# Mutations in a minibinder against bacterial anthranilate 1,2-dioxygenase

Target, anthranilate 1,2-dioxygenase: MDKQQLRYEVEELIHAYVQCIDDDDLEQWPEFFTEKCDYKVIPRENADQNLPVAVMFCDSKGMLRDRIVALRNANIYAAHFYRHLVSNIRVLGEQGGVITVQSNYLVLQTLLDGETKVYNAGKYVDEIVREDGELKFKKKHCIFDTYRIQTLMVTPI

Starting binder: SEVRRALEEAVRQARRFFEVARRSSESYIEALLQDILNLARYFQQERRRHPDRPGFEEAEDLLEELVRIAEEALREYERLRRRR

The two are predicted to dock like this:
Amino acid sequence: MDKQQLRYEVEELIHAYVQCIDDDDLEQWPEFFTEKCDYKVIPRENADQNLPVAVMFCDSKGMLRDRIVALRNANIYAAHFYRHLVSNIRVLGEQGGVITVQSNYLVLQTLLDGETKVYNAGKYVDEIVREDGELKFKKKHCIFDTYRIQTLMVTPI
Amino acid sequence: SEVRRALEEAVRQARRFFEVARRSSESYIEALLQDILNLARYFQQERRRHPDRPGFEEAEDLLEELVRIAEEALREYERLRRRR
């Protein structure tokens, strides 16, 4: 594969992914993943120390779908808006059909009263595969640097 | 304190998630129960990892409540997984 074309496709996948979340098109969020997958939102200290506790964890497309159904049925706080800024997207390599990618993310949260604050900031550690001609996440670890106590996240990062 | 406010929200959300989970038989309730478990484990780890962080002592009642809800959620989660 042309390295420039691969970089373009990887960047388009990541941009589409975060736009899907920010547009509240969450029913499409699981479709960015392979059927068996590894999605986690992890404090950086846990990732650095290989500790098992994640804030959010799914190992299948079915679990991803169930999280969105749960959000739509249980969440009373429908007032938050999210905006991802993604930068420093780096394709680190491809081995055995698995493309390794890292990028930086910043998630802003805007409340109904108009206050915008930094909700979460960190690094995506991604493993991407081609499935039926399309790139999909096999693994996405959202490793966050936020120093303060993290509140419950119901919307995917 | 920041810790107390976060735990107040966590307890409130854990209670709501558990109430929804008890009233439904749909597959998504496993996600709600898992969220409760993960939330309790996160705060317990933060307590252990940062023993000097202000606010945990004043919020011990809330952490205990979150753990109690998580214990109930764990029992329900295990029952659901056994039913196949």

None of these binders was made or assayed; all structures and effects on binding are predictions.

(1) The double mutant E2P/A6L ranked far below the starting design, which remained the incumbent. In the binder's first helix, Glu2 had formed a salt bridge with target Arg148 and a hydrogen bond to the backbone of target Ile149, against which Ala6 rested. The mutant could not be placed reliably on the target. Proline cannot form that salt bridge, and leucine may have crowded Ile149, but the two effects were not separated.

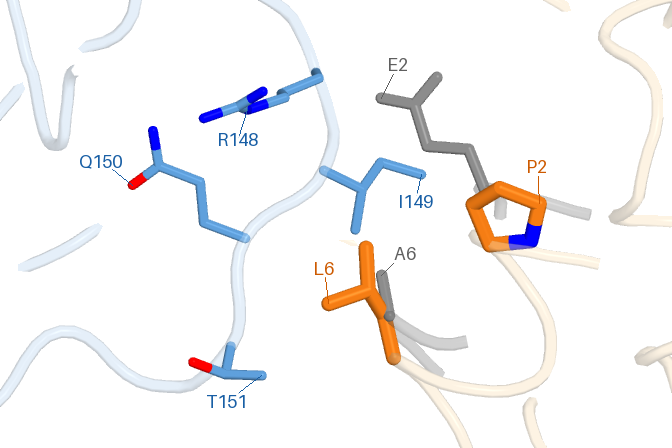
E2P and A6L beside target Arg148, Ile149, Gln150 and Thr151, with old side chains in gray, new ones in orange and target residues in blue. Here and below, any dashes link polar atoms that lie close in one sampled model; the text counts only contacts that most of the models share.

(2) With E2D and R49K, predicted affinity was essentially unchanged, and neither mutation was kept. Binder Asp2 still paired with target Arg148, while Lys49, in the second helix, preserved the salt bridge to target Glu45 and the hydrogen bond to target Asn46. Both shorter side chains gave up packing, and the bond to the target's Ile149 backbone disappeared. Gains elsewhere, including a hydrogen bond from binder Arg16 to the backbone of target Ala74, may have compensated.

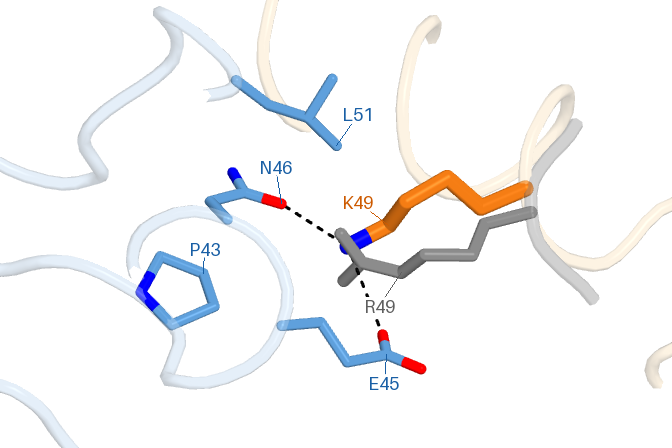
R49K with target Pro43, Glu45, Asn46 and Leu51.

(3) N38K was predicted to bind worse than the incumbent and was discarded. Binder Asn38, in the second helix, had only grazed target Ala54, Val55 and Phe57. A long, charged lysine may suit this nonpolar patch poorly, although the mutant's binding geometry was too uncertain to show a cause.

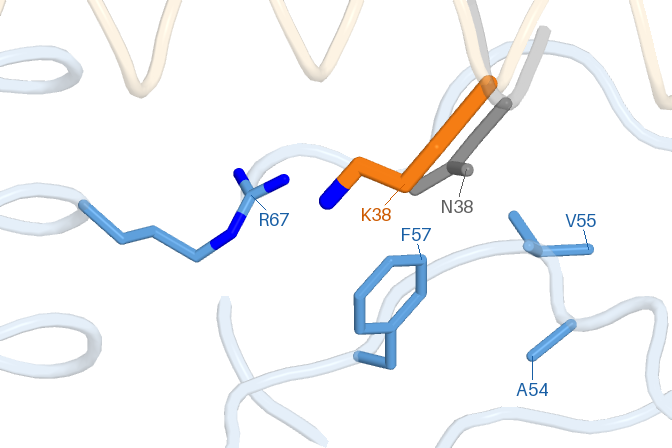
N38K near target Ala54, Val55, Phe57 and Arg67.

(4) The L32I mutant scored level with the incumbent and was not retained. From the second helix, binder Leu32 had lain against target Ala70 and Ala74, whereas isoleucine, which branches closer to the backbone, reached only Ala70. A new contact between binder Glu9 and target Thr151 may have offset the difference.

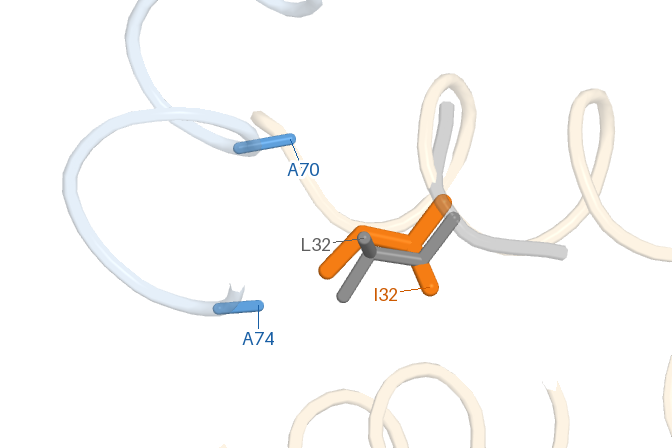
L32I with target Ala70 and Ala74.

(5) Y28R produced a large predicted loss and was rejected. Binder Tyr28, early in the second helix, had spread across Asp66, Val69, Ala70 and Asn73 of the target. No dependable placement emerged for the mutant. A flexible, charged arginine was probably a poor substitute for a broad ring on this partly nonpolar surface, even with an aspartate nearby.

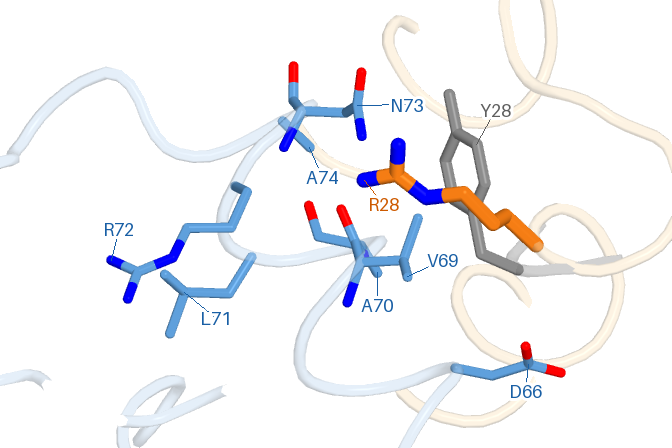
Y28R, overlaid on the incumbent's pose, with target Asp66 and Val69 through Ala74.

(6) R12Y left the ranking about where it was, and the incumbent stood. In the binder's first helix, Arg12 had made only glancing contact with target Tyr77. The new tyrosine leaned on target Ile76, a reasonable nonpolar partner for a ring, but binder Leu32 lost touch with target Ala74, possibly cancelling any benefit.

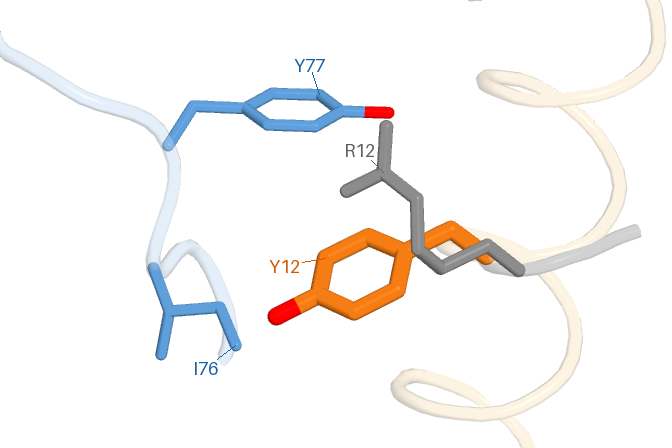
R12Y beside target Ile76 and Tyr77.

(7) Predicted binding was similar after Q34M, which was set aside. Binder Gln34, in the second helix, had sat at the fringe of target Phe57, Met63 and Arg67, and methionine formed no lasting contact with the target. The added hydrophobicity apparently went unused.

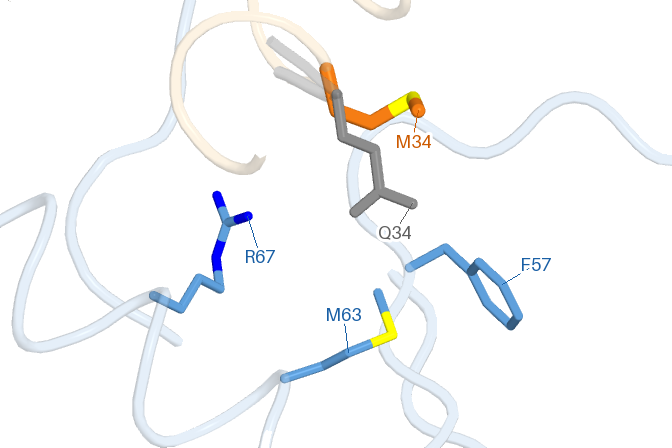
Q34M near target Phe57, Met63 and Arg67.

(8) R49N together with F56W gave a large predicted gain, and this mutant became the incumbent. Binder Asn49 kept the hydrogen bond to target Asn46 but gave up arginine's salt bridge and packing with target Glu45. In the binder loop after the second helix, Trp56 did not consistently reach target Ile149 as Phe56 had. Binder His50 now met target Glu45, and binder Gln45 traded its bond to target Asn46 for contact with target Leu51. Since the mutated residues themselves only lost contacts, this neighboring rearrangement may have mattered, but neither mutation could be credited alone.

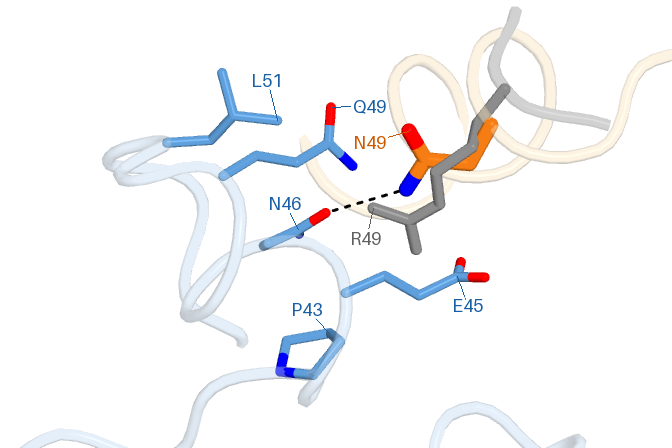
R49N among target Pro43, Glu45, Asn46, Gln49 and Leu51.

(9) When E2M and E46I were added, predicted affinity fell sharply, and both were dropped. Binder Met2 lay against target Arg148, as Glu2 had in the incumbent. Ile46, in the second helix, removed a negative charge close to target Glu45 but found no stable partner. Binder Gln45 gained a hydrogen bond to target Asn46 while leaving target Leu51 and Val53, and binder Asn49 lost its own bond to Asn46. Any relief of repulsion was perhaps outweighed by these shifts or by the missing charge at position 2.

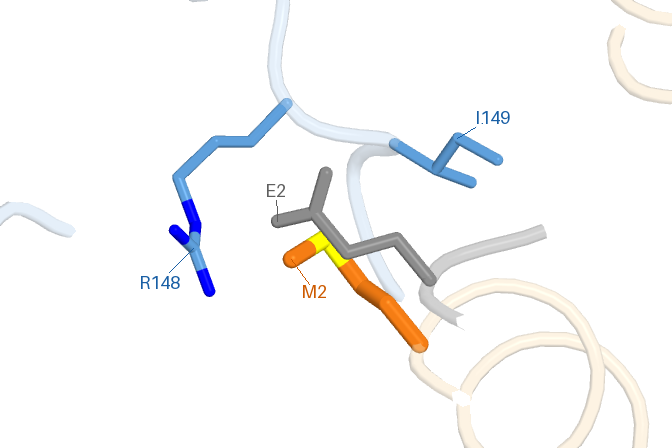
E2M beside target Arg148 and Ile149.

(10) A31V ranked higher than the incumbent and was carried forward. Binder Ala31, in the second helix, had contacted target Asp66, and valine extended that contact to target Arg67. Its extra methyl groups probably filled space along the target helix, where even charged residues offer nonpolar carbon to rest against.

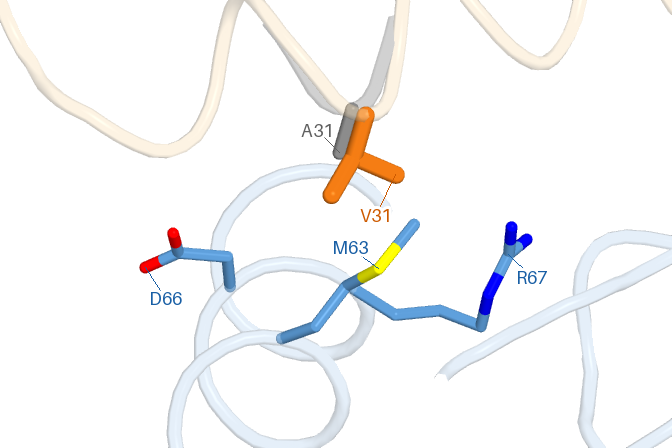
A31V with target Met63, Asp66 and Arg67.

(11) The R16L mutant was predicted to bind about as well as the incumbent and was not adopted. In the first helix, binder Arg16 had donated a hydrogen bond to the backbone of target Ala74. Leucine cannot do so, and settled against target Ile76 instead, in what appeared to be an even trade of polar for nonpolar contact.

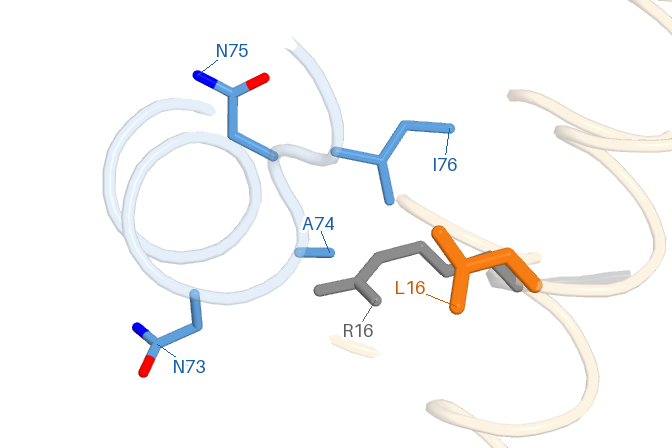
R16L near target Asn73, Ala74, Asn75 and Ile76.

(12) Three second-helix mutations, I29V, L32M and F43Y, together scored on a par with the incumbent, which stayed. Binder position 29 had no persistent target partner with either side chain. Met32 spanned target Ala70 and Ala74, where leucine had by now reached only Ala70. Unlike the unengaged Phe43, Tyr43 rested on target Ile149 and hydrogen-bonded to the backbone of target Gln150. The contacts did not explain why these additions brought no predicted gain.

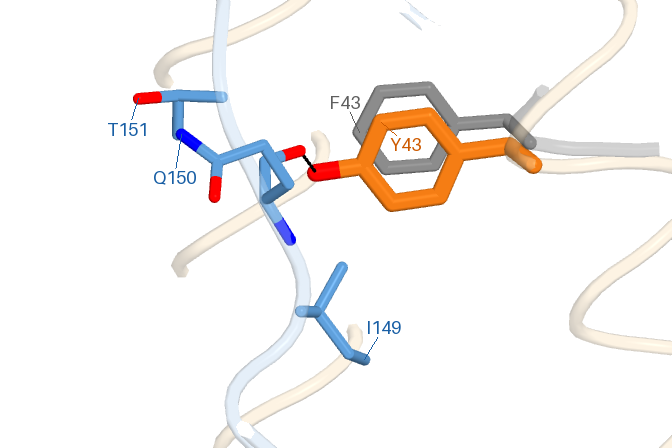
F43Y beside target Ile149, Gln150 and Thr151.

(13) Combining F17R with N49F caused a predicted loss, and the mutant was discarded. In the first helix, binder Phe17 had only skimmed target Ala74 and Val154, whereas Arg17 lay along target Leu152. Binder Phe49 contacted target Glu45 and Leu51 but could not replace asparagine's hydrogen bonds to target Asn46 and Gln49. Losing those bonds was a plausible cause, although N49F was not examined alone.

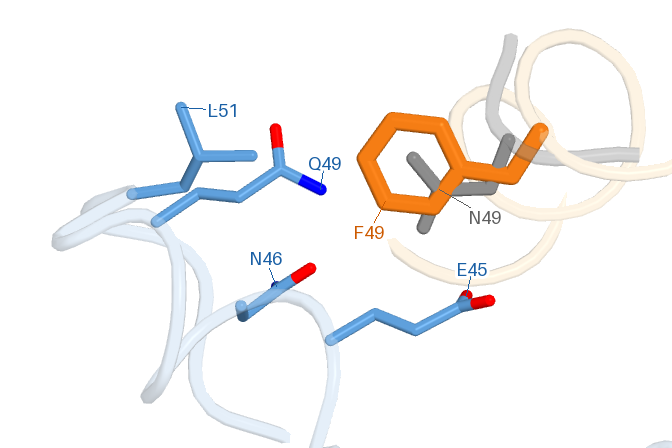
N49F among target Glu45, Asn46, Gln49 and Leu51.

(14) The triple mutant F17R/L32M/F43Y scored above the incumbent and replaced it. Binder Arg17 hydrogen-bonded to target Asn75 and touched target Leu152, engaging the surface more fully than phenylalanine had. As in mutant 12, binder Met32 added contact with target Ala74, and Tyr43 engaged target Ile149 and the Gln150 backbone. That comparison suggested a contribution from Arg17, but did not isolate it, because mutant 12 also carried I29V.

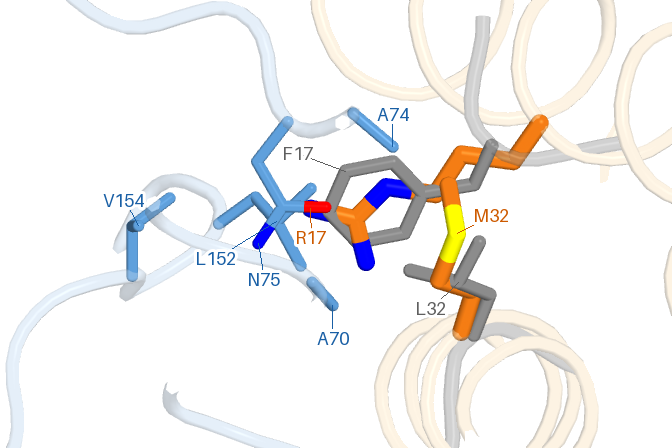
F17R and L32M with target Ala70, Ala74, Asn75, Leu152 and Val154.

(15) With R16Y, predicted affinity rose, and the mutation was kept. In this incumbent, binder Arg16 merely brushed target Ile76. Tyrosine hydrogen-bonded to the backbone of target Ala74 and lay against both Ala74 and Ile76. Its hydroxyl and ring apparently supplied polar and nonpolar contact at once, where leucine had offered only the latter. The gain came despite lost contacts between binder Val3 and target Ile149, and between binder Gln45 and target Val53.

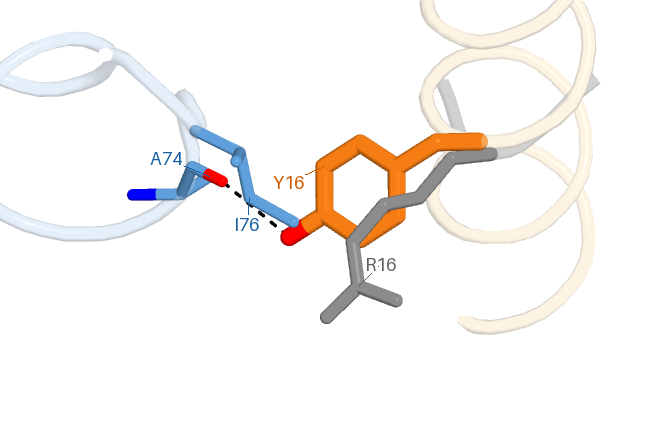
R16Y beside target Ala74 and Ile76.

(16) Y28V ranked far lower than the incumbent and was rejected. Binder Tyr28 had covered target Asp66, Val69 and Ala70, of which valine reached only Val69, and binder Tyr16 also lost its packing against target Ala74. Taken with Y28R, this suggested that the site depended on a large, flat side chain, and that hydrophobicity alone was insufficient.

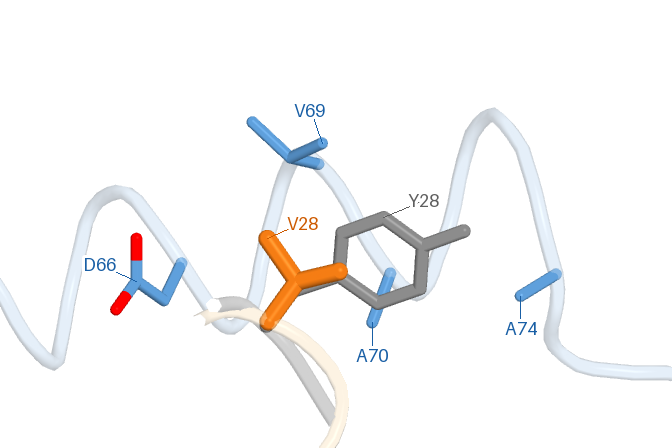
Y28V with target Asp66, Val69, Ala70 and Ala74.

(17) The R17T/H50I mutant was predicted to bind much worse, and the incumbent was retained. Binder Thr17 lost arginine's hydrogen bond to target Asn75, presumably for lack of reach. In the binder loop, Ile50 kept contact with target Tyr147 but lost histidine's hydrogen bond and packing with target Glu45. The salt bridge from binder Glu2 to target Arg148 and the bond from binder Tyr42 to the target's Gln150 backbone also vanished. These polar losses probably contributed, though each mutation's share was unresolved.

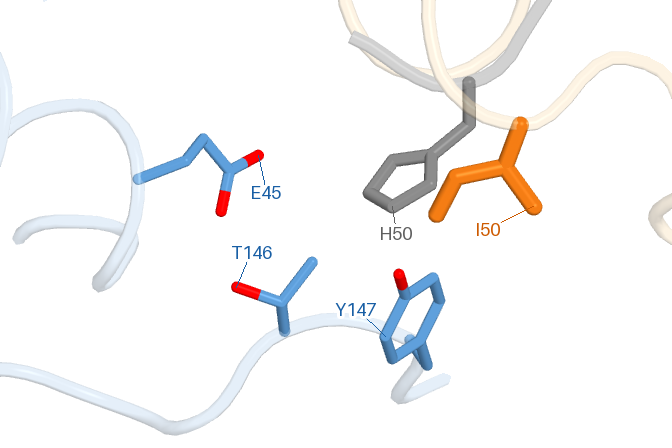
H50I near target Glu45, Thr146 and Tyr147.

The best design overall was mutant 15, which carried R16Y, F17R, A31V, L32M, F43Y, R49N and F56W. It ranked far above the starting design, and its interface was predicted with confidence.

Final binder: SEVRRALEEAVRQARYRFEVARRSSESYIEVMLQDILNLARYYQQERRNHPDRPGWEEAEDLLEELVRIAEEALREYERLRRRR

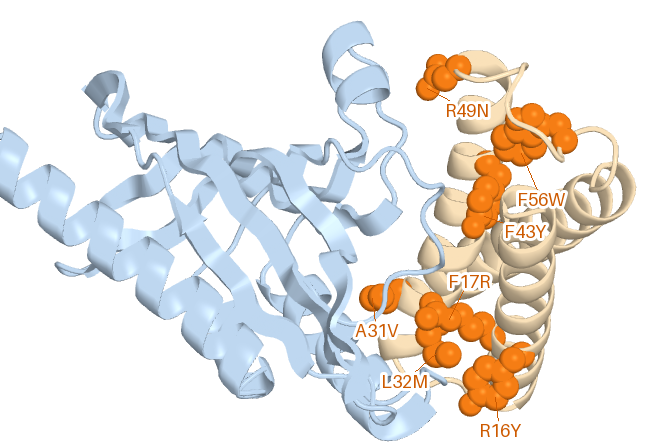
The final complex, with the target in pale blue, the binder in pale orange and side chains that differ from the start as orange spheres.

Along the target's Asp66 to Ala74 stretch, the predictions favored a broad aromatic residue at binder position 28 and a compact, branched hydrophobic one at 31. These were accompanied by binder Met32 across both target alanines and binder Asp35 paired with target Arg67. Around target Ala74 to Ile76, they favored tyrosine at binder position 16, able both to pack and to bond to the backbone, and probably a long hydrogen-bond donor at 17.

At the target's Tyr147 to Leu152 loop, the favored design placed acidic Glu2 by target Arg148, Tyr42 and Tyr43 on the backbone of target Gln150, and Leu39 and Trp56 against target Leu152 and Ile149, respectively. Facing target Glu45, Asn46 and Gln49, it used the hydrogen-bonding side chains of binder Asn49 and His50.

The predictions disfavored arginine or valine at binder position 28 and lysine at 38. They also disfavored E2P/A6L and the mutants with hydrophobic replacements at 46, 49 or 50, although each of those replacements came with a second mutation. Added nonpolar character at binder positions 12 and 34 brought no predicted gain.